Designing a minibinder against YdgJ from Bacillales

Target sequence: MTRIGSKEELILYLLNGLGNKISPKFERCTGISSSRLEILHELCRSDEINQSTLQKCIDIDSAAITRHLKQLEADGMVTRRRNPDDNRVTFVRLTEEGRRRIGAYTAEKELFIRQILHGFSEEEVHVLTDMLERMQNNI

Starting binder sequence: SSTAEIIARIVGYYISRLKELAERLEELEEEGSPANEEEIERVKQQIINTKKEFVASAKRMAAMLQ

This is the structural model for those sequences.
Amino acid sequence: MTRIGSKEELILYLLNGLGNKISPKFERCTGISSSRLEILHELCRSDEINQSTLQKCIDIDSAAITRHLKQLEADGMVTRRRNPDDNRVTFVRLTEEGRRRIGAYTAEKELFIRQILHGFSEEEVHVLTDMLERMQNNI
Amino acid sequence: SSTAEIIARIVGYYISRLKELAERLEELEEEGSPANEEEIERVKQQIINTKKEFVASAKRMAAMLQ
């Protein structure tokens, strides 16, 4: 009977550690938070989207989406407008500048991914992806 | 893509964007219309911001490649 508490506990410990380290390193390496870049990508798929719908797509809380959109708006990446027929509804749109910037952010994301997967073969990446997906399906 | 190719795409974006903004600014100033004054200021600010972002991007790339 295999003991739980050696390599299996180490896997969980390492996953938690990676989870805590990846987001801040991503932001340092790319200049944008992963959530903020995800918002830009979602806006790229839609001409204009309700802020509430965007929040659900990104799966973050109301304060977080508001903070991200305010920063993106201040940086000229998005615009927001209230629905004239219902002022509780806010629409978000990607600006021309925001659309241009996505390419550069995506390239910096590629550098980050290359760094954290340094030394991995294509087969190792494939196997790791499969194993992580299998773990995800168990929970 | 190689690391060099990815870096070239990032640098290429900033160089092309700054060229585009400079050409737009020149176009607006040659028209000389007072109606363009707000747009001229917006483009000047975009140039300033794009330069700041380029420097920040270069610093991030340098730190990553150490």
């Amino acid at each position: 009977m295999t003991r739980i508490g050696s390599k299996e506990e180490l896997i969980l410990y390492l996953l938690n550690g990676l989870g805590n380290k990846i987001s801040p390193k991503f932001e340092r390496c790319t200049g944008i938070s992963s959530s903020r870049l995800e918002i830009l990508h979602e806006l790229c798929r839609s001409d204009e989207i309700n802020q509430s719908t965007l929040q659900k797509c990104i799966d973050i809380d109301s304060a977080a989406i508001t903070r991200h959109l305010k920063q993106l708006e201040a940086d000229g990446m998005v615009t927001r407008r209230r629905n004239p027929d219902d002022n509780r509804v806010t629409f978000v749109r990607l600006t021309e500048e925001g659309r241009r910037r996505i390419g550069a952010y995506t390239a910096e994301k590629e550098l980050f991914i290359r760094q954290i997967l340094h030394g991995f073969s294509e087969e190792e990446v494939h196997v790791l992806t499969d194993m992580l997906e299998r773990m995800q399906n168990n929970i | 893509s190689s690391t060099a190719e990815i870096i070239a795409r990032i640098v290429g974006y900033y160089i092309s964007r700054l060229k585009e903004l400079a050409e737009r600014l020149e176009e607006l100033e040659e028209e000389g219309s007072p109606a363009n004054e707000e747009e001229i200021e917006r483009v000047k600010q975009q140039i300033i911001n794009t330069k700041k972002e380029f420097v920040a991007s270069a610093k991030r790339m340098a730190a990553m490649l150490q």

The structures and binding effects described here all come from computation, and none has been measured.

1. The starting binder serves as the reference until a design improves on it. What the replacements R60V and M64R produce is much weaker predicted binding. In the reference, R60 on binder helix 2 lies against target C29, T30 and G31 and forms a salt bridge with target E108, while M64 touches target C29 and L111. The variant cannot be placed reliably on the target. A charge at position 64, beside nonpolar side chains, is a plausible liability, but the two effects cannot be separated.

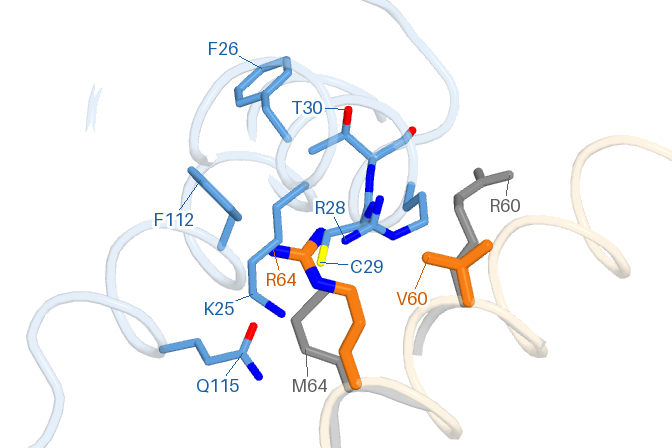
R60V and M64R overlaid on the reference pose, with old side chains gray, new ones orange and target residues, including C29, T30 and Q115, blue. Here and below, any dashes link polar atoms that lie close in one sampled model; some don't hold up in repeat predictions, and the text doesn't count them.

2. What T3L and K19I do, basically, is reduce predicted binding. Both sit on binder helix 1. T3 only grazes target L111 and R114, and leucine settles against R114; position 19 has no lasting contact before or after. Elsewhere, binder E53 loses its salt bridge to target R101. The local contacts do not explain the decline.

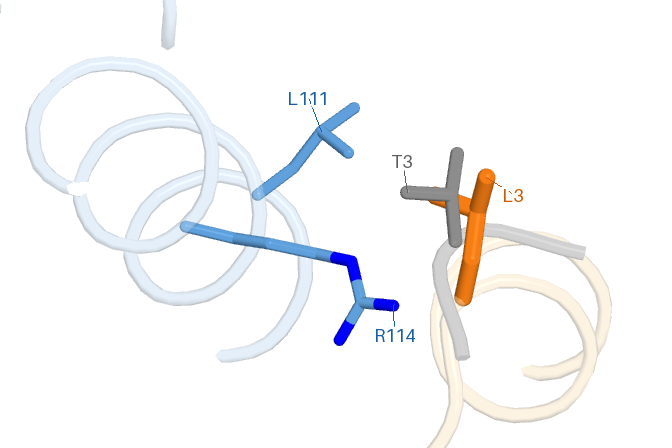
T3L beside target L111 and R114.

3. The R17Q and S57D variant is predicted to lose a great deal of affinity. In the reference, binder R17 pairs with target E97, and S57 hydrogen-bonds to target E108. The new contacts are uncertain, but the chemistry suggests two costs: glutamine removes a positive partner from one glutamate, and aspartate brings negative charge toward the other.

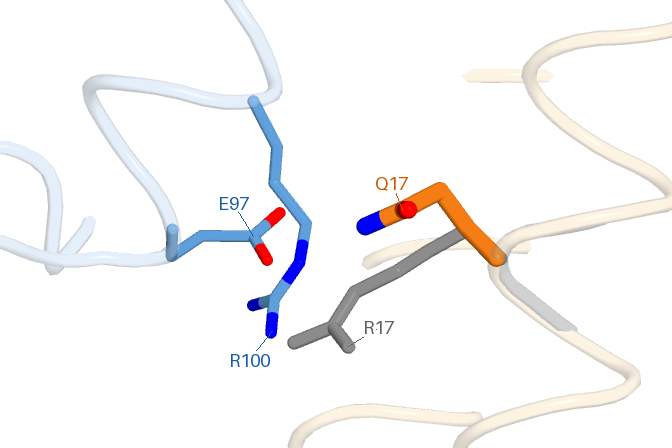
R17Q overlaid on the reference pose, with target E97 and R100.

4. Relative to the reference, E20R and R60A make the modelled interaction far weaker. They remove two salt bridges, from binder E20 to target R100 and from binder R60 to target E108. Alanine may also be too short to cover the surface around target C29. With no dependable model of the complex, neither replacement can be singled out.

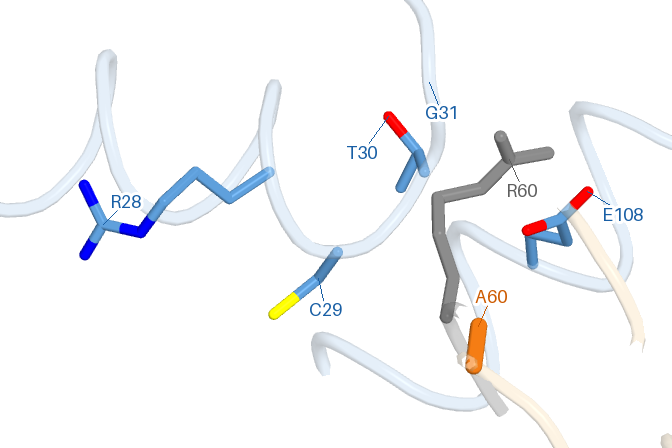
R60A overlaid on the reference pose, with target C29, T30, G31 and E108.

5. Once A58K and R60V are in the sequence, predicted affinity is higher, and both carry forward into the new reference. Position 58 makes no persistent contact in either form. V60 gives up arginine's polar bonds and rests on target C29 and L111, which plausibly suit a compact hydrophobic group. Elsewhere, binder I7 meets target L111, Y14 hydrogen-bonds to target E108, and Q46 bonds to the backbone of target A74, although R9 loses its salt bridge to target E110. Since design 1 also contains R60V, M64R becomes the likelier cause of that loss.

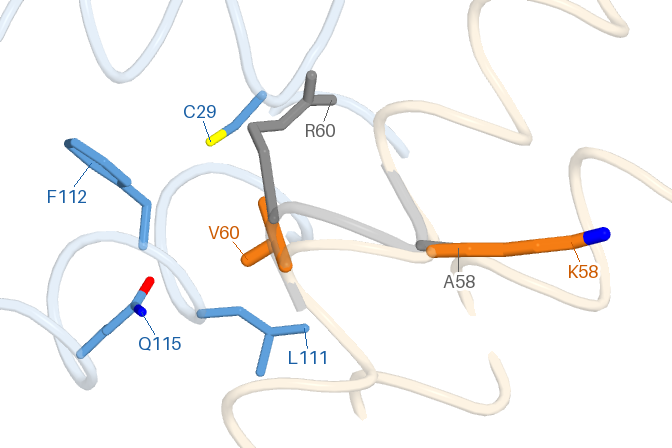
R60V and A58K with target C29, L111, F112 and Q115, the old binder overlaid on the new pose.

6. If E20D and R42N are tested, they are expected to come out about level with the reference, which is kept. The shorter D20 no longer reaches target R100, while N42 turns a glancing contact with target A74 into a hydrogen bond to its backbone. Either the loss and gain offset each other, or neither matters much.

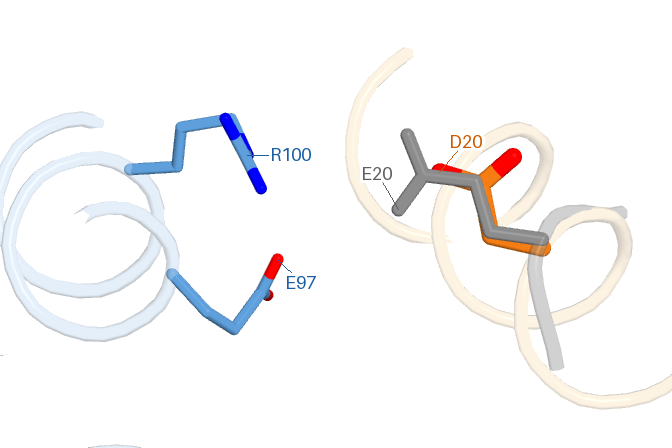
E20D with target E97 and R100.

7. What Q46H and E53L produce is weaker computed binding. Histidine keeps both of glutamine's contacts, with the backbone of target A74 and with target D75. L53 exchanges a salt bridge to target R101 for contact with target T30 and G31. Leucine may be a poor match for these rather polar surroundings, but the contacts do not settle the cause.

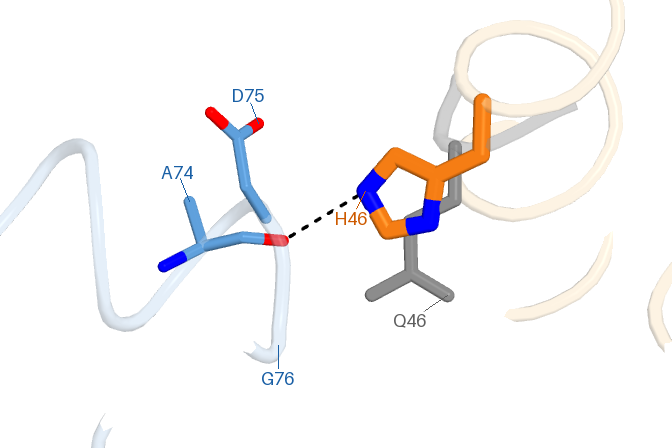
Q46H beside target A74, D75 and G76.

8. What I7V and E53Q do is leave predicted binding about as it was, and neither is kept. Valine, one carbon smaller, only brushes target L111. Q53 loses the salt bridge and just skims target T30 and R101. Neither the full contact at position 7 nor the negative charge at position 53 therefore seems essential.

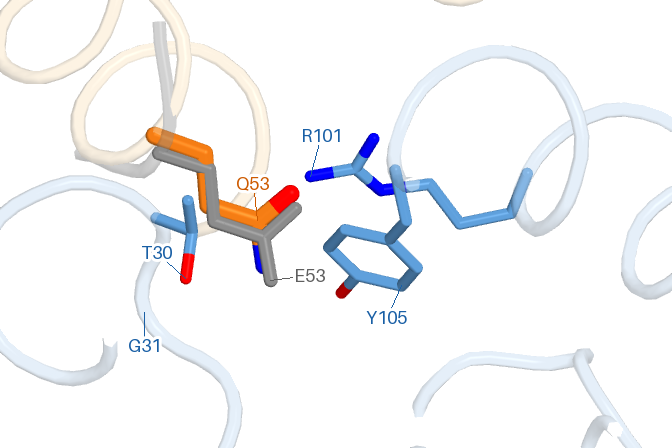
E53Q with target T30, G31, R101 and Y105.

9. The T3I and V60R variant loses predicted affinity. I3 still touches target R114 but lacks the hydroxyl with which T3 hydrogen-bonds to it in the reference. R60 regains its salt bridge to target E108 and leaves target L111. Binder I7, Y14 and M64 also lose their respective contacts with target L111, E108 and Q115. This partly reverses design 5 and suggests that valine lets both helices seat better, though T3I may share the cost.

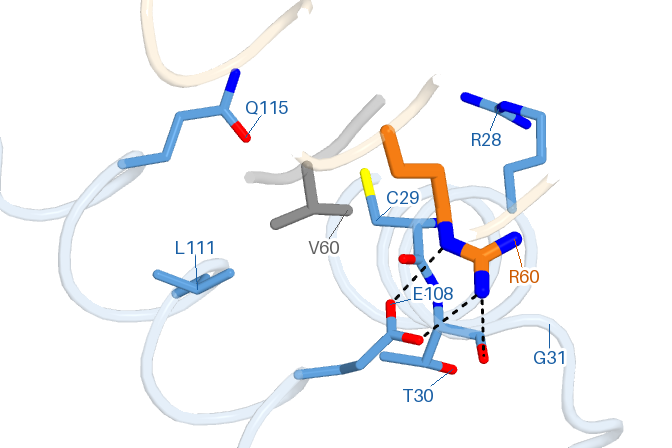
V60R with target C29, T30, E108 and L111.

10. Relative to the reference, E53R and S57Q make the predicted interaction stronger, and this design becomes the reference. R53 lies along target T30 and G31, even though it now faces a like charge in target R101. S57 hydrogen-bonds to target C29 and E108; the longer Q57 still bonds to the C29 backbone and leans against E108, as binder Y14 now also does. Better surface coverage may outweigh the lost salt bridge, but the credit belongs to the pair.

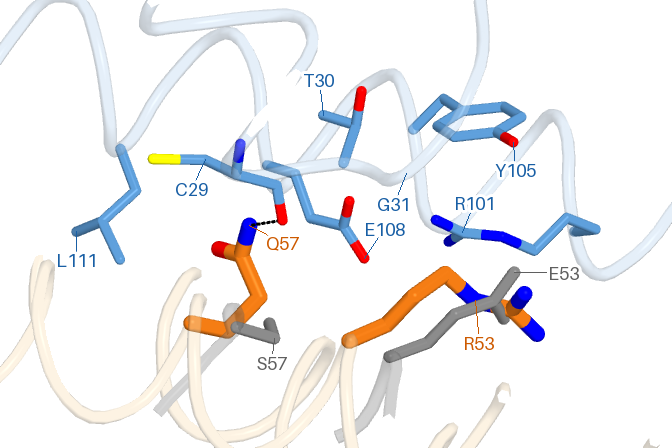
E53R and S57Q with target C29, T30, G31, R101 and E108.

11. Once R17I and V60S are in the sequence, affinity is expected to be lower. I17 gives up the salt bridge to target E97 and rests on target R100 and R101. The small, polar S60 holds none of valine's contacts with target C29, L111 and Q115. The binder shifts, and its Y13 loses a hydrogen bond to target E97 while moving onto target G103 and A107. Each helix seems to have lost an anchor.

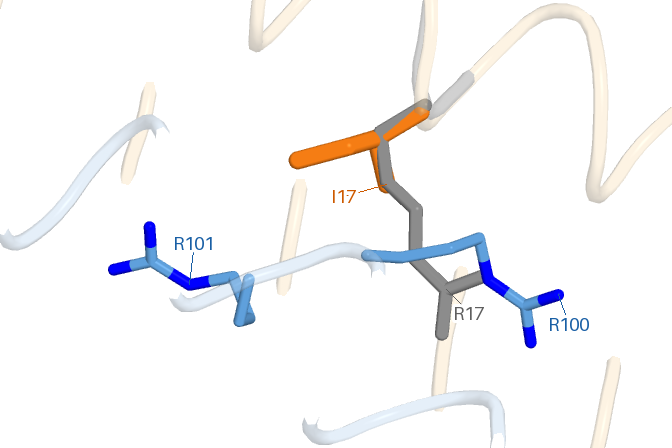
R17I with target R100 and R101, the old binder overlaid on the new pose.

12. If I6V and Q57K are tested, they are predicted to fall far behind the reference. Binder I6 fits among target A107, E110, L111 and R114, a space that valine would fill less completely. Lysine could in principle pair with target E108, but it lacks the amide of Q57, which bonds to the backbone of target C29. No trustworthy arrangement emerges for the variant, so both explanations remain inferences.

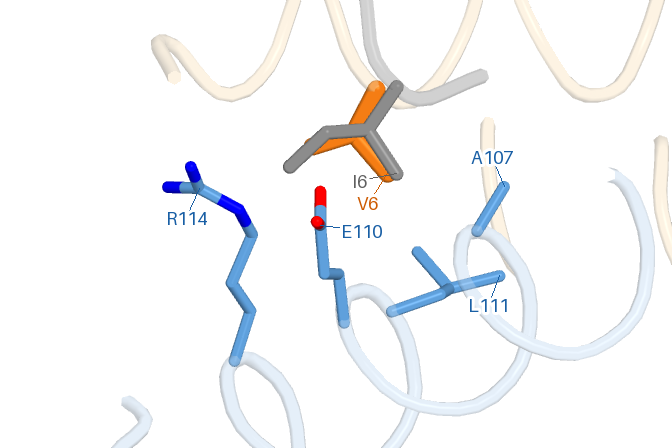
I6V among target A107, E110, L111 and R114.

13. What I10Q and Y14H produce is much weaker predicted binding. Binder I10 sits on target A107, E108 and L111, and Y14, one helical turn along, touches and hydrogen-bonds to that same glutamate. Glutamine would put a polar group on a largely nonpolar patch, and histidine may not reach as far as the tyrosine hydroxyl. Where this variant would sit is unresolved.

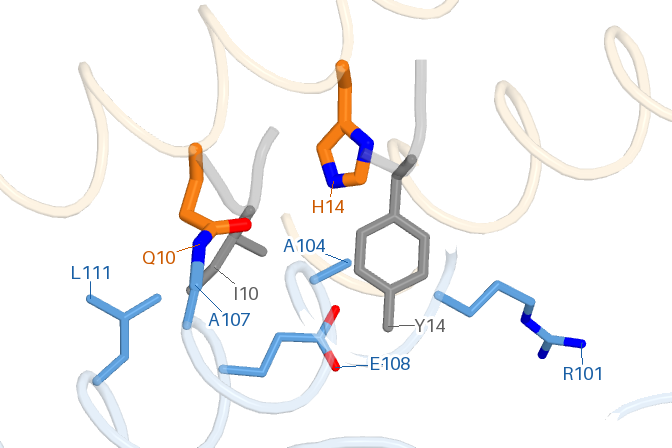
I10Q and Y14H with target A104, A107, E108 and L111.

14. What E20K and Q46E do is leave computed binding roughly unchanged, so the reference stands. K20 replaces a salt bridge to target R100 with a like-charge encounter. E46 loses the hydrogen bond to target A74 and sits near the negative target D75. These contacts would suggest a penalty and do not explain its absence; perhaps water screens the charges at both sites.

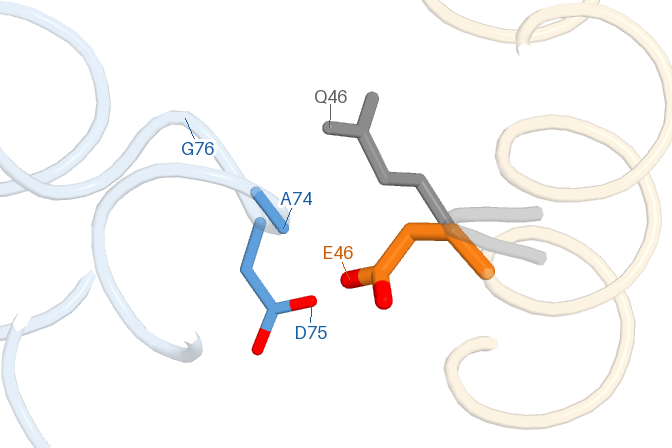
Q46E beside target A74, D75 and G76.

15. The S2F and R53Q variant loses much of its predicted affinity. S2, in the binder's opening loop, scarcely reaches target R114, while R53 covers target T30 and G31. The variant's contacts cannot be assigned with confidence. Q53 is tolerated in design 8, so either the bulky phenylalanine is disruptive or arginine matters more now that Q57 is present.

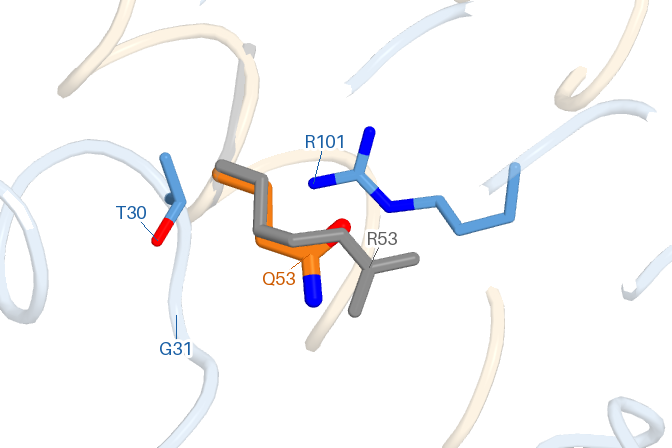
R53Q overlaid on the reference pose, with target T30, G31 and R101.

16. Relative to the reference, S1W and T3Q make the modelled interaction neither clearly stronger nor weaker, and they are not retained. W1 keeps the backbone hydrogen bond to target R114 and adds contact with target T106 and A107. Q3 loses threonine's bond to that arginine, and binder I7 comes away from target L111. The added aromatic surface may simply balance these losses.

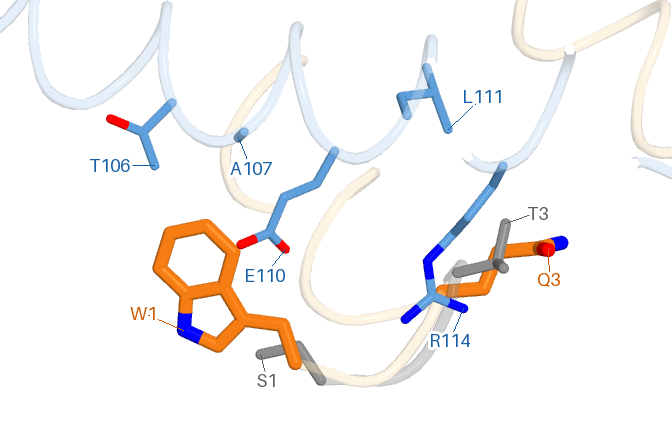
S1W and T3Q with target T106, A107, L111 and R114.

17. Once I10Y and R17D are in the sequence, predicted affinity is far lower. No reliable complex is obtained, so the old contacts must guide the reasoning. Tyrosine may be too large for the space that I10 occupies against target A107, E108 and L111. Aspartate at position 17 would turn attraction to target E97 into repulsion.

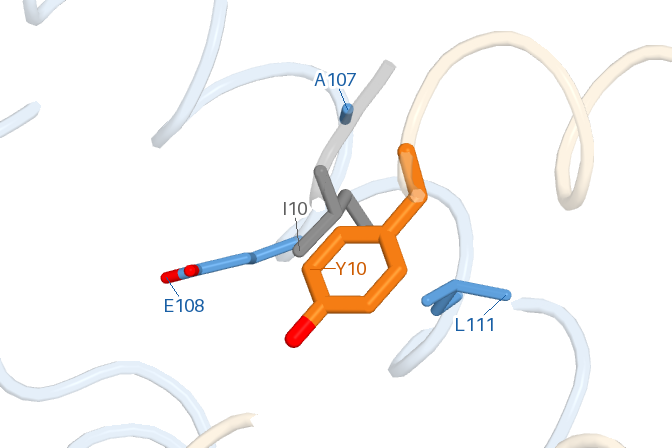
I10Y with target A107, E108 and L111.

18. If Q57N and V60Q are tested, they are expected to come out behind the reference. N57 keeps the hydrogen bond to the backbone of target C29 but, being shorter, no longer lies against target E108. Q60 leaves target L111 and only grazes target C29 and Q115, and binder R53 slips off target T30. Keeping the hydrogen bond appears insufficient when the close fit around it is lost.

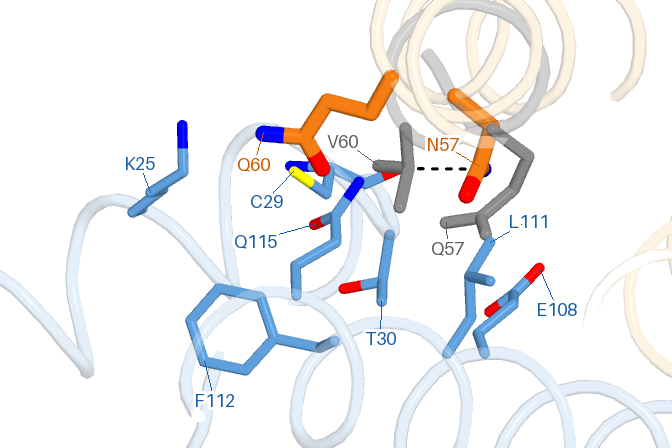
Q57N and V60Q with target C29, T30, E108, L111 and Q115.

19. What I10G and Q57S produce is much weaker predicted binding. Glycine removes the side chain that covers target A107, E108 and L111, and it tends to destabilize helices. Serine undoes one replacement from design 10. The variant has no well-defined placement, whereas earlier references with S57 do, so I10G is the more likely cause, although it is not tested alone.

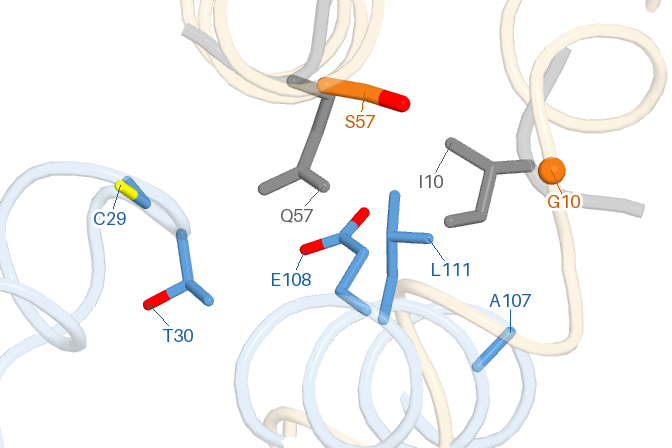
I10G and Q57S overlaid on the reference pose, with target C29, T30, A107, E108 and L111.

The best binder overall is design 10, which carries E53R, S57Q, A58K and R60V. It is predicted to bind far better than the starting binder, and its interface is modelled with confidence.

Final binder sequence: SSTAEIIARIVGYYISRLKELAERLEELEEEGSPANEEEIERVKQQIINTKKRFVAQKKVMAAMLQ

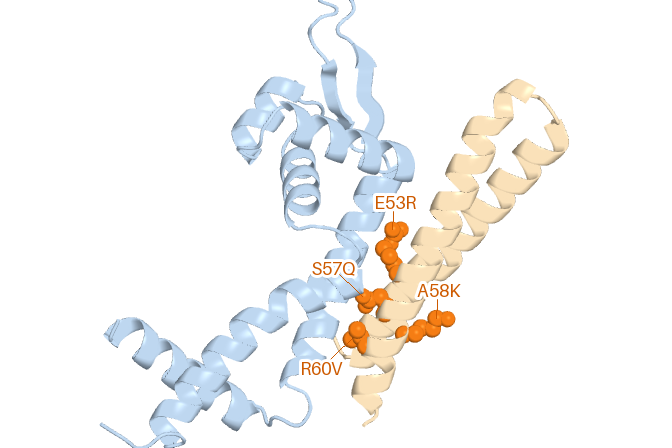
The whole final complex, with the target pale blue, the binder pale orange and the side chains that differ from the start as orange spheres.

The predictions favor a binder that covers target C29, A107 and L111 with hydrophobic side chains of fitting size: isoleucine at positions 6 and 10, valine at 60 and methionine at 64. Around this core they favor long or aromatic residues with polar ends. On helix 1, Y13 and R17 engage target E97, and Y14 engages target E108. On helix 2, R53 lies over target T30 and G31, and Q57 spans the backbone of target C29 and target E108. Binder positions 1, 20, 42 and 46 appear more forgiving, and some salt bridges can be given up in designs that improve.

The predictions disfavor glycine, polar or bulky residues at position 10, loss of the positive charge at 17, smaller side chains at 6 or 57, and charge at 57 or 64. At position 60 they prefer valine to alanine, serine, glutamine and arginine. Because every design changes two residues, each preference is an inference, but together they favor preserving the close hydrophobic fit ahead of adding charge pairs.